Designing a minibinder against a DUF2173 family protein

The target is a DUF2173 family protein from Pseudomonadota.

Target sequence: MSLKKILVLDGVMTVCRFRDDGVVMEAEGQLSPELMTRLAKFAQWYRRMVSGNTDLLSLFSQMRGWSPSQGWIVRGAETTVCSVGNTVCLVENADASLNQIMQALAEAAHE

Starting binder sequence: NIYIYLIMINGYYIVIIQQKKDSDEPFTEESAIKMAEEFVKDFDYELDEVIEFFKDEDGDYVLLLKFKKKQ

In silico complex, binder last:
Amino acid sequence: MSLKKILVLDGVMTVCRFRDDGVVMEAEGQLSPELMTRLAKFAQWYRRMVSGNTDLLSLFSQMRGWSPSQGWIVRGAETTVCSVGNTVCLVENADASLNQIMQALAEAAHE
Amino acid sequence: NIYIYLIMINGYYIVIIQQKKDSDEPFTEESAIKMAEEFVKDFDYELDEVIEFFKDEDGDYVLLLKFKKKQ
Repeated sequence: MSLKKILVLDGVMTVCRFRDDGVVMEAEGQLSPELMTRLAKFAQWYRRMVSGNTDLLSLFSQMRGWSPSQGWIVRGAETTVCSVGNTVCLVENADASLNQIMQALAEAAHE
Repeated sequence: NIYIYLIMINGYYIVIIQQKKDSDEPFTEESAIKMAEEFVKDFDYELDEVIEFFKDEDGDYVLLLKFKKKQ
């Protein structure tokens, strides 16, 4: 399990593993400590936001027994954040294959 | 500003299209569905259901969609 395997995918700028409290445990790519911390805190915040809306999503989606998500993607204007488990990456929009990136993140989560 | 959220659940993707209230661009159910379909085009999933279209408490338009895995 290597974050370098994810970093080499087209469009991936930074990838990191984080603890549930937002502390970065491992990172690859452009490595401003400030950027890594902001990415990890965004990922923690997003997981909390999704968790806070779980009852609403269950009510409207007809999904029974909603559990924590297996993965998520947030697309912004120029960059996209992708995450599975406690691994998150920042991706530029122009060249990325999100399916390939999510598959790689899922493999990293198993290891 | 338009934000796209994708949440992966067993057997489904939930896609949320959010347009901020200060956007000059019209937000319609049809255009938002097209954006969501383009966003997920490389995944093997197709639109199953439009769950809800609403304006949230901040005034942003939100479309909530469910996609299912293609057979």

All structures and binding outcomes here are computed predictions, and none has been measured.

The first candidate swaps Y to I at position 3 and I to Y at position 4, both in the binder's first strand. Y3 rests against target G76, while I4 lies against target R75 and shares a backbone hydrogen bond with it. Taken as a pair, the swaps give a variant predicted to bind more tightly than the starting design. I3 only grazes target V74 and R75, Y4 keeps both kinds of contact with R75, and binder L64 now meets target F60. An aromatic ring may suit the long arginine side chain, but neither swap is tested separately. Both are carried forward.

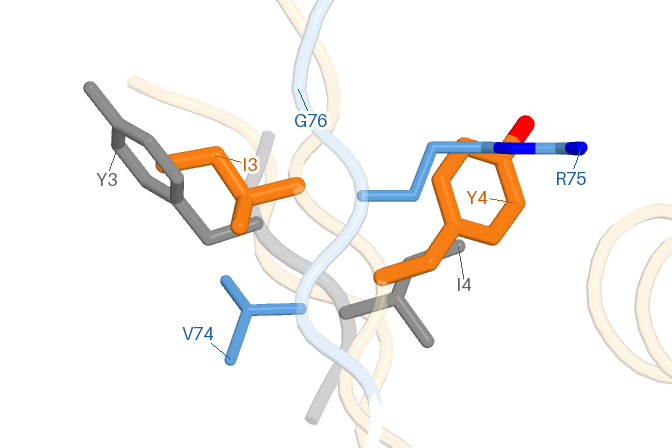
The Y3I and I4Y swaps beside target V74, R75 and G76, with old side chains in gray, new ones in orange and target residues in blue. Only one of the repeated predictions is pictured each time, with dashes for its possible hydrogen bonds; some don't hold up in repeat predictions, and the text doesn't count them.

The second candidate swaps L to E at position 6 and I to V at position 9, in the same strand. L6 pairs its backbone with target I73 and leans on that residue, while I9 brushes target M63, S67 and Q70. The thing to know about this pair is that it greatly weakens the predicted interaction. No reliable binding arrangement emerges. A charge beside hydrophobic I73 is a plausible cause, though V9 may contribute.

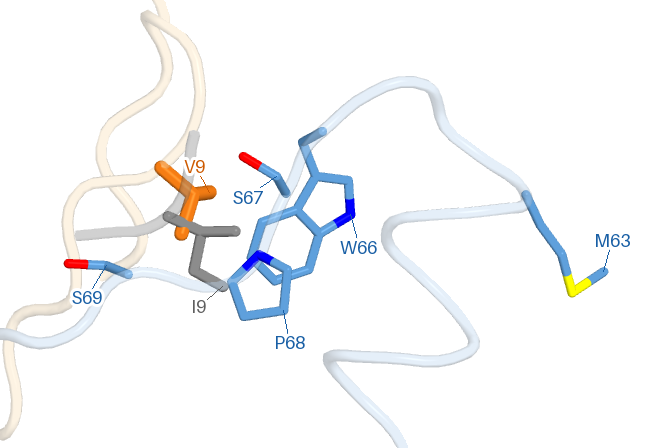
The I9V swap near target M63, W66 and S67.

Next come Y to M at loop position 12, F to L at helix position 39 and F to L at loop position 43. Y12 contacts target M63, F39 contacts target R75, and F43 sits against target L98, N99 and M102. In this variant, the modelled bond with the target is far weaker than in the best design so far. The binder cannot be placed with confidence. The replacements are all hydrophobic, which suggests that aromatic size or shape matters at one or more of these sites.

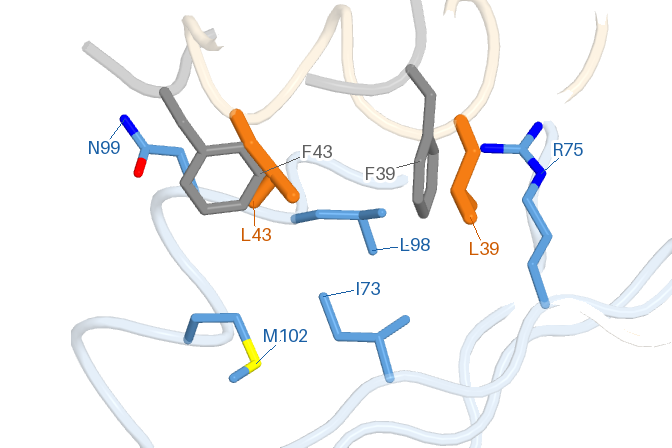
The F39L and F43L swaps with target I73, R75, L98, N99 and M102.

Another candidate changes the first strand with L to K at position 6, M to I at position 8 and I to V at position 9. L6 pairs with target I73, M8 pairs with target G71 and reaches M102, and I9 lightly touches target M63, S67 and Q70. As a whole, the variant is expected to bind far less tightly than the best design so far. Its placement is unresolved. Lysine may sit poorly against I73, and branched isoleucine may lack methionine's reach, but these effects cannot be separated.

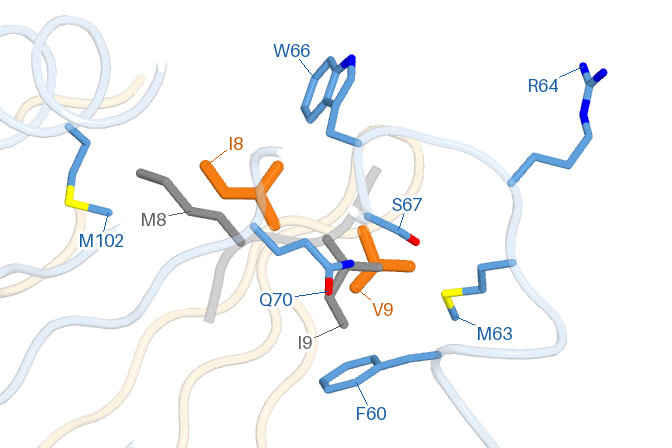
The M8I and I9V swaps near target M63, W66, Q70 and M102.

The fifth candidate swaps F to T at position 39 and I to T at position 51. F39 extends from the binder's helix to target R75, and I51, in the third strand, just reaches target F60. Together the swaps sharply weaken the computed interaction. No dependable complex is found. Small, polar threonines may remove hydrophobic support from the interface, from the binder's own core, or from both.

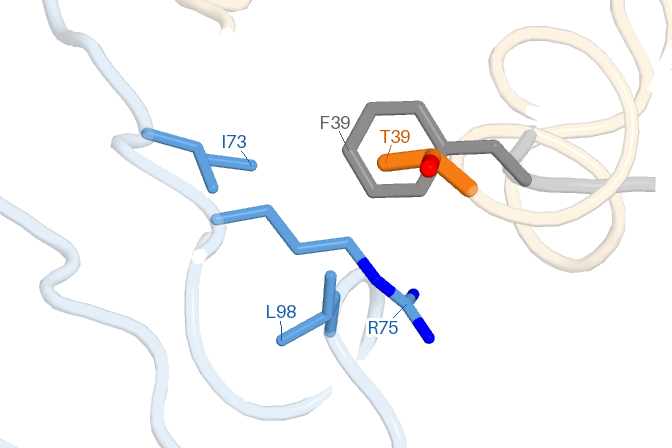
The F39T swap beside target I73, R75 and L98.

A single swap follows, N to V at position 10, where a binder loop makes only glancing contact with target Q70. In the N10V variant, predicted binding is much weaker than in the best design so far. The binder has no clear position on the target, a result the slight original contact does not explain. Asparagine readily adopts turn conformations that valine resists, so the loop's shape may be at stake.

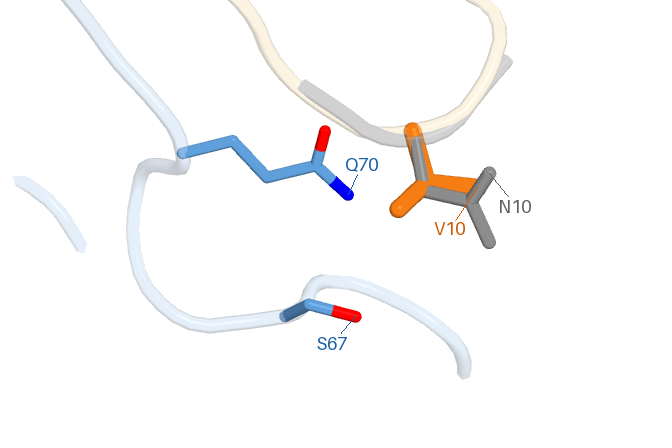
The N10V swap near target S67 and Q70.

The next swap is I to A at position 14, in the second strand, where the isoleucine presses against target F60. Taken alone, it is predicted to make the binder hold far less tightly than the best design so far. No trustworthy arrangement results. Alanine is probably too short to fill the hydrophobic space between this strand and the target.

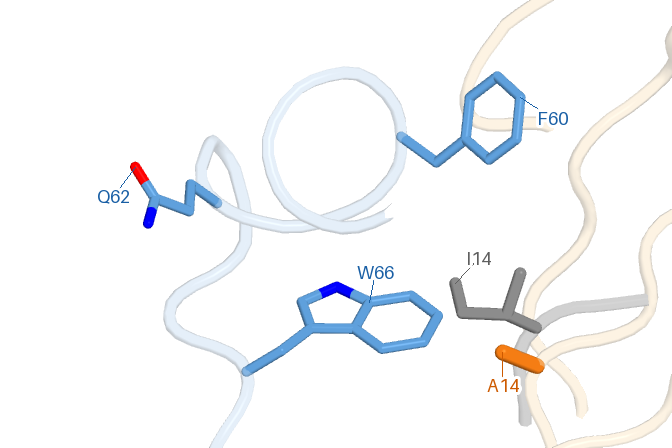
The I14A swap with target F60, Q62 and W66.

The eighth candidate combines I to Y at position 7, D to Q at position 42 and F to R at position 43. Strand residue I7 touches target V50. In the loop after the binder's helix, the D42 backbone hydrogen bonds to target N99, and F43 covers target L98, N99 and M102. The thing to know about this combination is that it severely weakens the modelled interaction. Where the binder would sit is uncertain. Tyrosine may crowd V50 and arginine may bring charge to a largely hydrophobic patch, though no swap can be singled out.

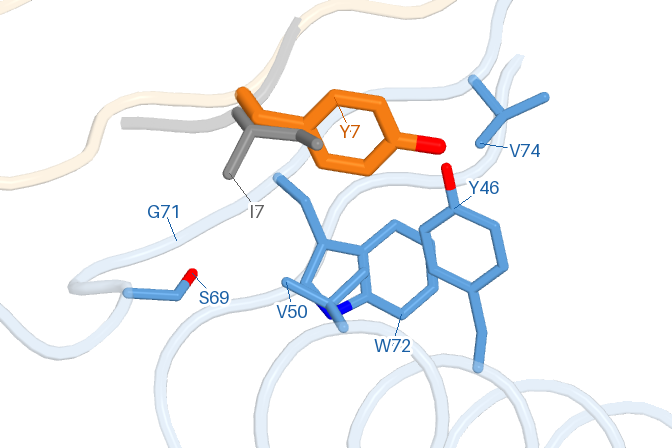
The I7Y swap, laid onto the earlier design's pose, near target Y46, V50, W72 and V74.

The following candidate swaps M to N at position 8 and I to H at position 9. M8 lies against target G71 and M102 and bonds to the G71 backbone, while I9 skims target M63, S67 and Q70. In this variant, the computed bond is far weaker than in the best design so far. No convincing complex forms. A short, polar asparagine probably cannot replace methionine against M102, and histidine may fit badly beside the target loop.

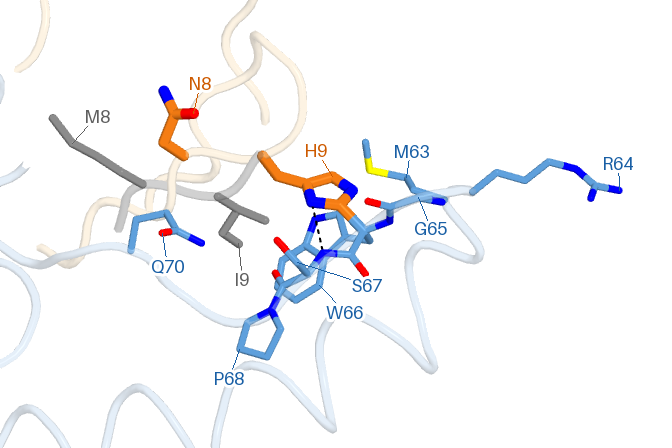
The M8N and I9H swaps near target M63, W66, S67 and Q70.

The tenth candidate swaps E to F at position 52, a third-strand site in faint contact with target L59. On its own, the swap yields a variant expected to bind less tightly than the best design so far. F52 settles against target F60, but the binder shifts on the target. The new hydrophobic contact may come at the expense of the fit elsewhere.

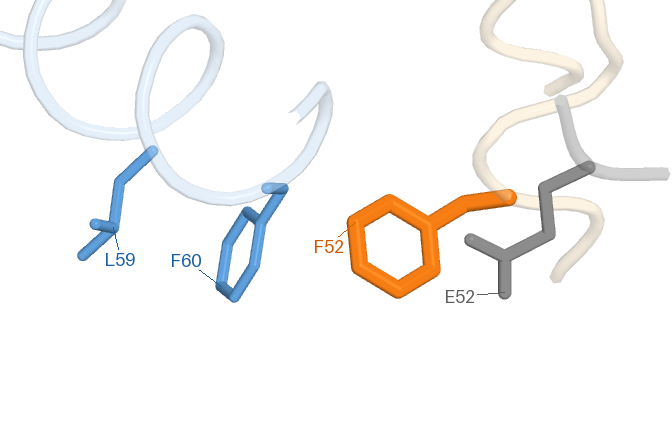
The E52F swap beside target L59 and F60.

Next is F to K at position 43, the loop residue that rests on target L98, N99 and M102. This swap greatly weakens the predicted interaction. The binder can no longer be located reliably on the target. Because the swap is isolated, it suggests that this patch of target helix favors a broad hydrophobic side chain, consistent with the earlier combinations that put leucine or arginine here.

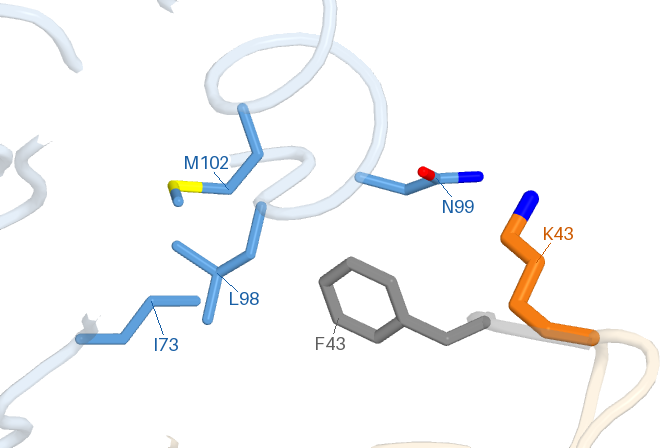
The F43K swap, laid onto the earlier design's pose, with target I73, L98, N99 and M102.

The twelfth candidate swaps Y to G at position 12 and F to L at position 39, replacing rings that contact target M63 and R75, respectively. In this variant, modelled binding is much weaker than in the best design so far. No well-defined complex appears. Lost aromatic surface is again a likely reason, although the share of each position remains unknown.

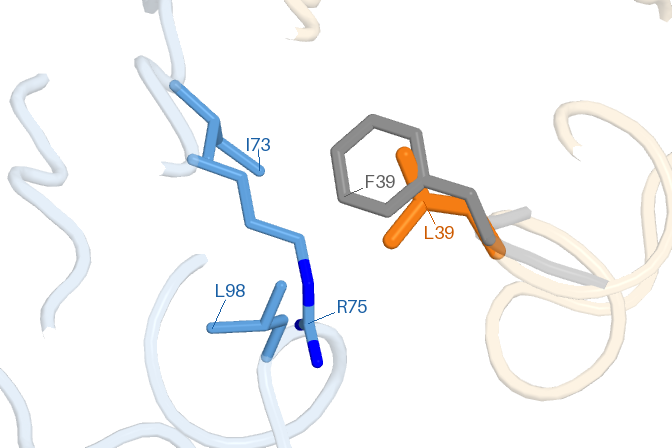
The F39L swap near target I73, R75 and L98.

Another single swap is I to G at position 9, where the end of the first strand only brushes target M63, S67 and Q70. Taken alone, the I9G variant is predicted to bind more tightly than the best design so far. G9 lightly touches target W66, S67 and Q70, while binder Y12 gains contact with target W66 and binder K66 with target M63. Removing the side chain, or freeing the backbone, may let neighboring residues settle closer to the target loop. The swap is carried forward.

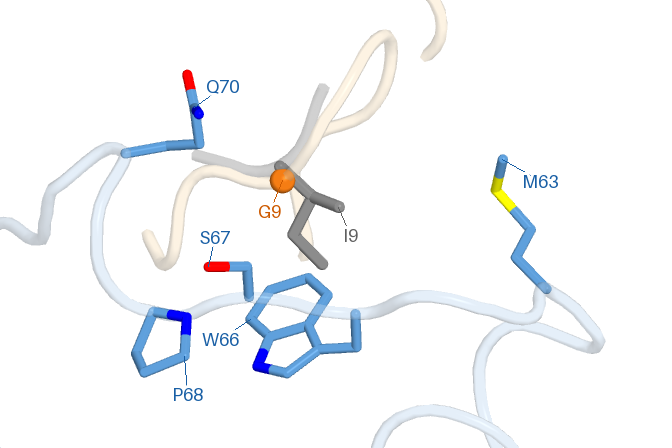
The I9G swap with target M63, W66, S67 and Q70.

On this background come L to F at position 6, I to S at position 7 and F to H at position 39. L6 pairs with target I73, I7 contacts target V50 and W66, and F39 now lies against target I73, R75 and L98. The thing to know about these swaps is that they markedly weaken the computed interaction, by a wide margin. The binder's position becomes indeterminate. Serine and histidine bring polarity to mostly hydrophobic sites, and phenylalanine may crowd I73, so any of them could be responsible.

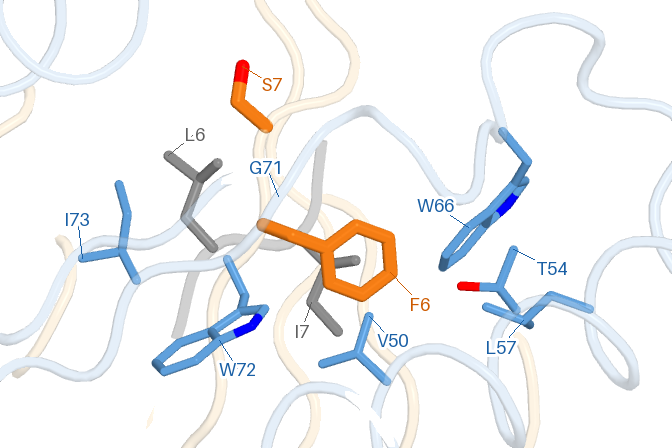
The L6F and I7S swaps near target V50, W66, W72 and I73.

The fifteenth candidate swaps Y to P at position 12, where the tyrosine, now part of the second strand, lies against target M63 and W66. In the Y12P variant, the predicted bond is far weaker than in the best design so far. No reliable fit is found. Proline removes the aromatic ring and constrains the backbone, so it may disrupt both the contact and the strand.

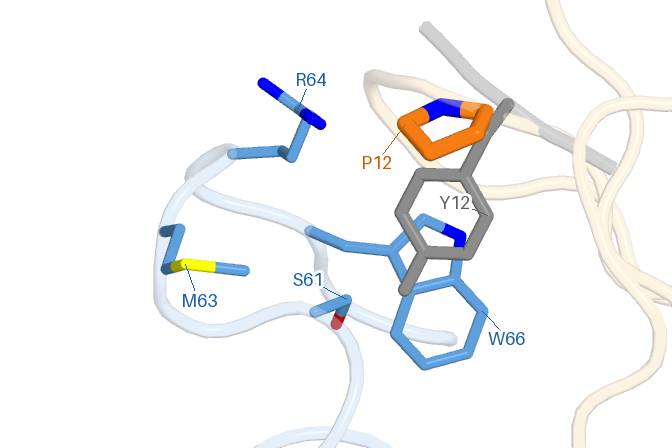
The Y12P swap beside target M63, R64 and W66.

The next candidate swaps Y to H at position 5, D to P at position 24 and D to N at position 44. Y5, in the first strand, touches target Y46 and V74, while the loop residues D24 and D44 make no lasting target contact. Taken together, the swaps are expected to give far tighter binding than the best design so far. H5 stays against Y46 and now hydrogen bonds to it. Binder M8 gains a backbone hydrogen bond with target Q70, and binder N10 bonds to the backbone of target S67. The smaller, polar ring may help the strand seat itself, but the loop swaps could act indirectly, so the credit belongs to the set. All three are carried forward.

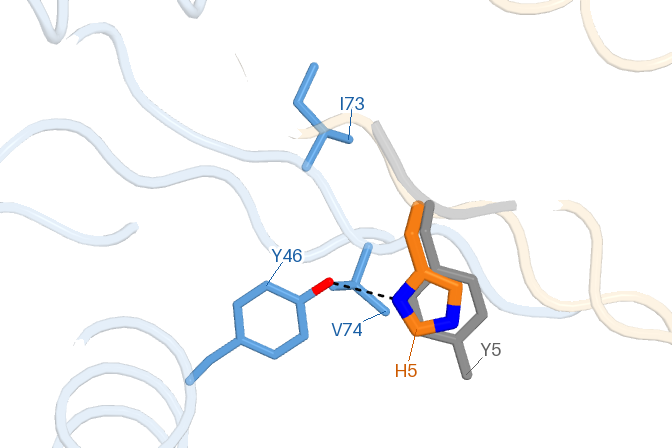
The Y5H swap with target Y46, I73 and V74.

Then comes E to N at position 49, a third-strand residue with no persistent target contact. This swap leaves the predicted interaction about where it was. N49 also makes no regular contact, which probably explains why losing the charge matters little. The best design so far keeps E49.

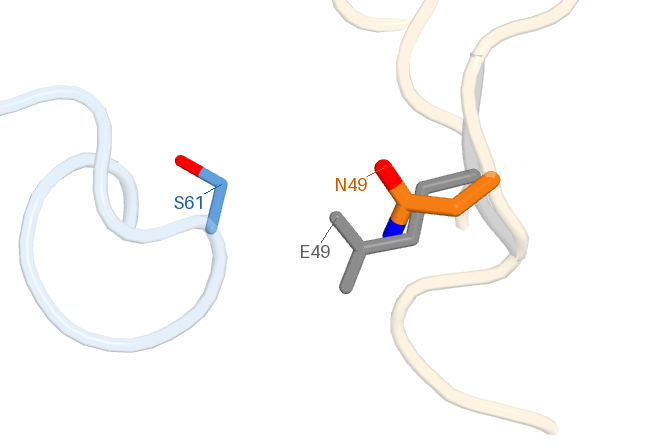
The E49N swap shown with target S61.

The eighteenth candidate swaps Y to L at position 4, M to K at position 8 and N to P at position 10. Y4 pairs with and rests on target R75. M8 does the same with target Q70 and G71 and also reaches M102, while N10 bonds to the backbone of target G65 and S67 and touches W66. In this variant, modelled binding is far weaker than in the best design so far. The strand's backbone hydrogen bonds survive, but L4 no longer rests on R75, K8 loses M102, and P10 meets S67 and Q70 without hydrogen bonding. Binder Y12 also loses its backbone bond to target W66, and binder F43 its contact with target M102. Strand pairing apparently needs the support of the surrounding side chains.

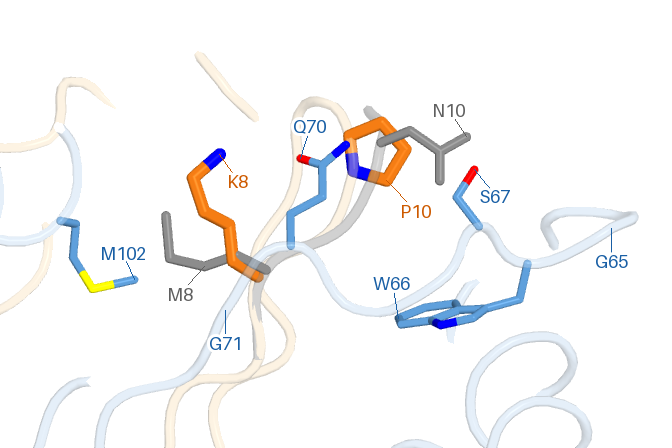
The M8K and N10P swaps near target G65, W66, S67, Q70, G71 and M102.

The best design overall is the sixteenth candidate, which carries Y3I, I4Y, Y5H, I9G, D24P and D44N. It is predicted to bind far better than the starting design, with a confidently modelled interface.

Final binder sequence: NIIYHLIMGNGYYIVIIQQKKDSPEPFTEESAIKMAEEFVKDFNYELDEVIEFFKDEDGDYVLLLKFKKKQ

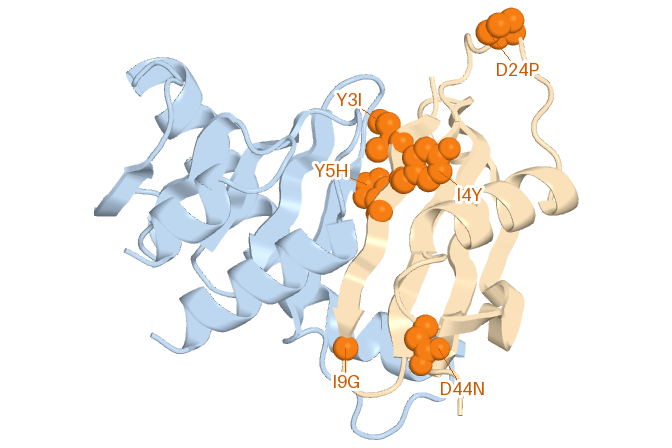
The whole final complex, with the target in pale blue, the binder in pale orange and side chains that differ from the start as orange spheres.

The predictions favor a binder whose first strand pairs with the target strand from Q70 to R75, through the backbones of binder positions 4, 6 and 8. Along that strand, the favored design has tyrosine at 4 against target R75, a hydrogen-bonding histidine at 5 against target Y46, and hydrophobic side chains at 6, 7 and 8 against target I73, V50 and M102, respectively. Beside the target loop from M63 to S67, the predictions favor glycine at 9, a hydrogen-bonding asparagine at 10, an aromatic ring at 12 and a sizable hydrophobic side chain at 14, with binder K66 adding contact to target M63. Binder F39 and F43 cover the patch around target I73, L98 and M102, and the backbone of binder D42 bonds to target N99.

Single swaps argue against valine at 10, proline at 12, alanine at 14, lysine at 43 and, less strongly, phenylalanine at 52. The combined swaps suggest, with less certainty, avoiding charged or small polar residues at 6 through 8 and keeping the phenylalanine at 39.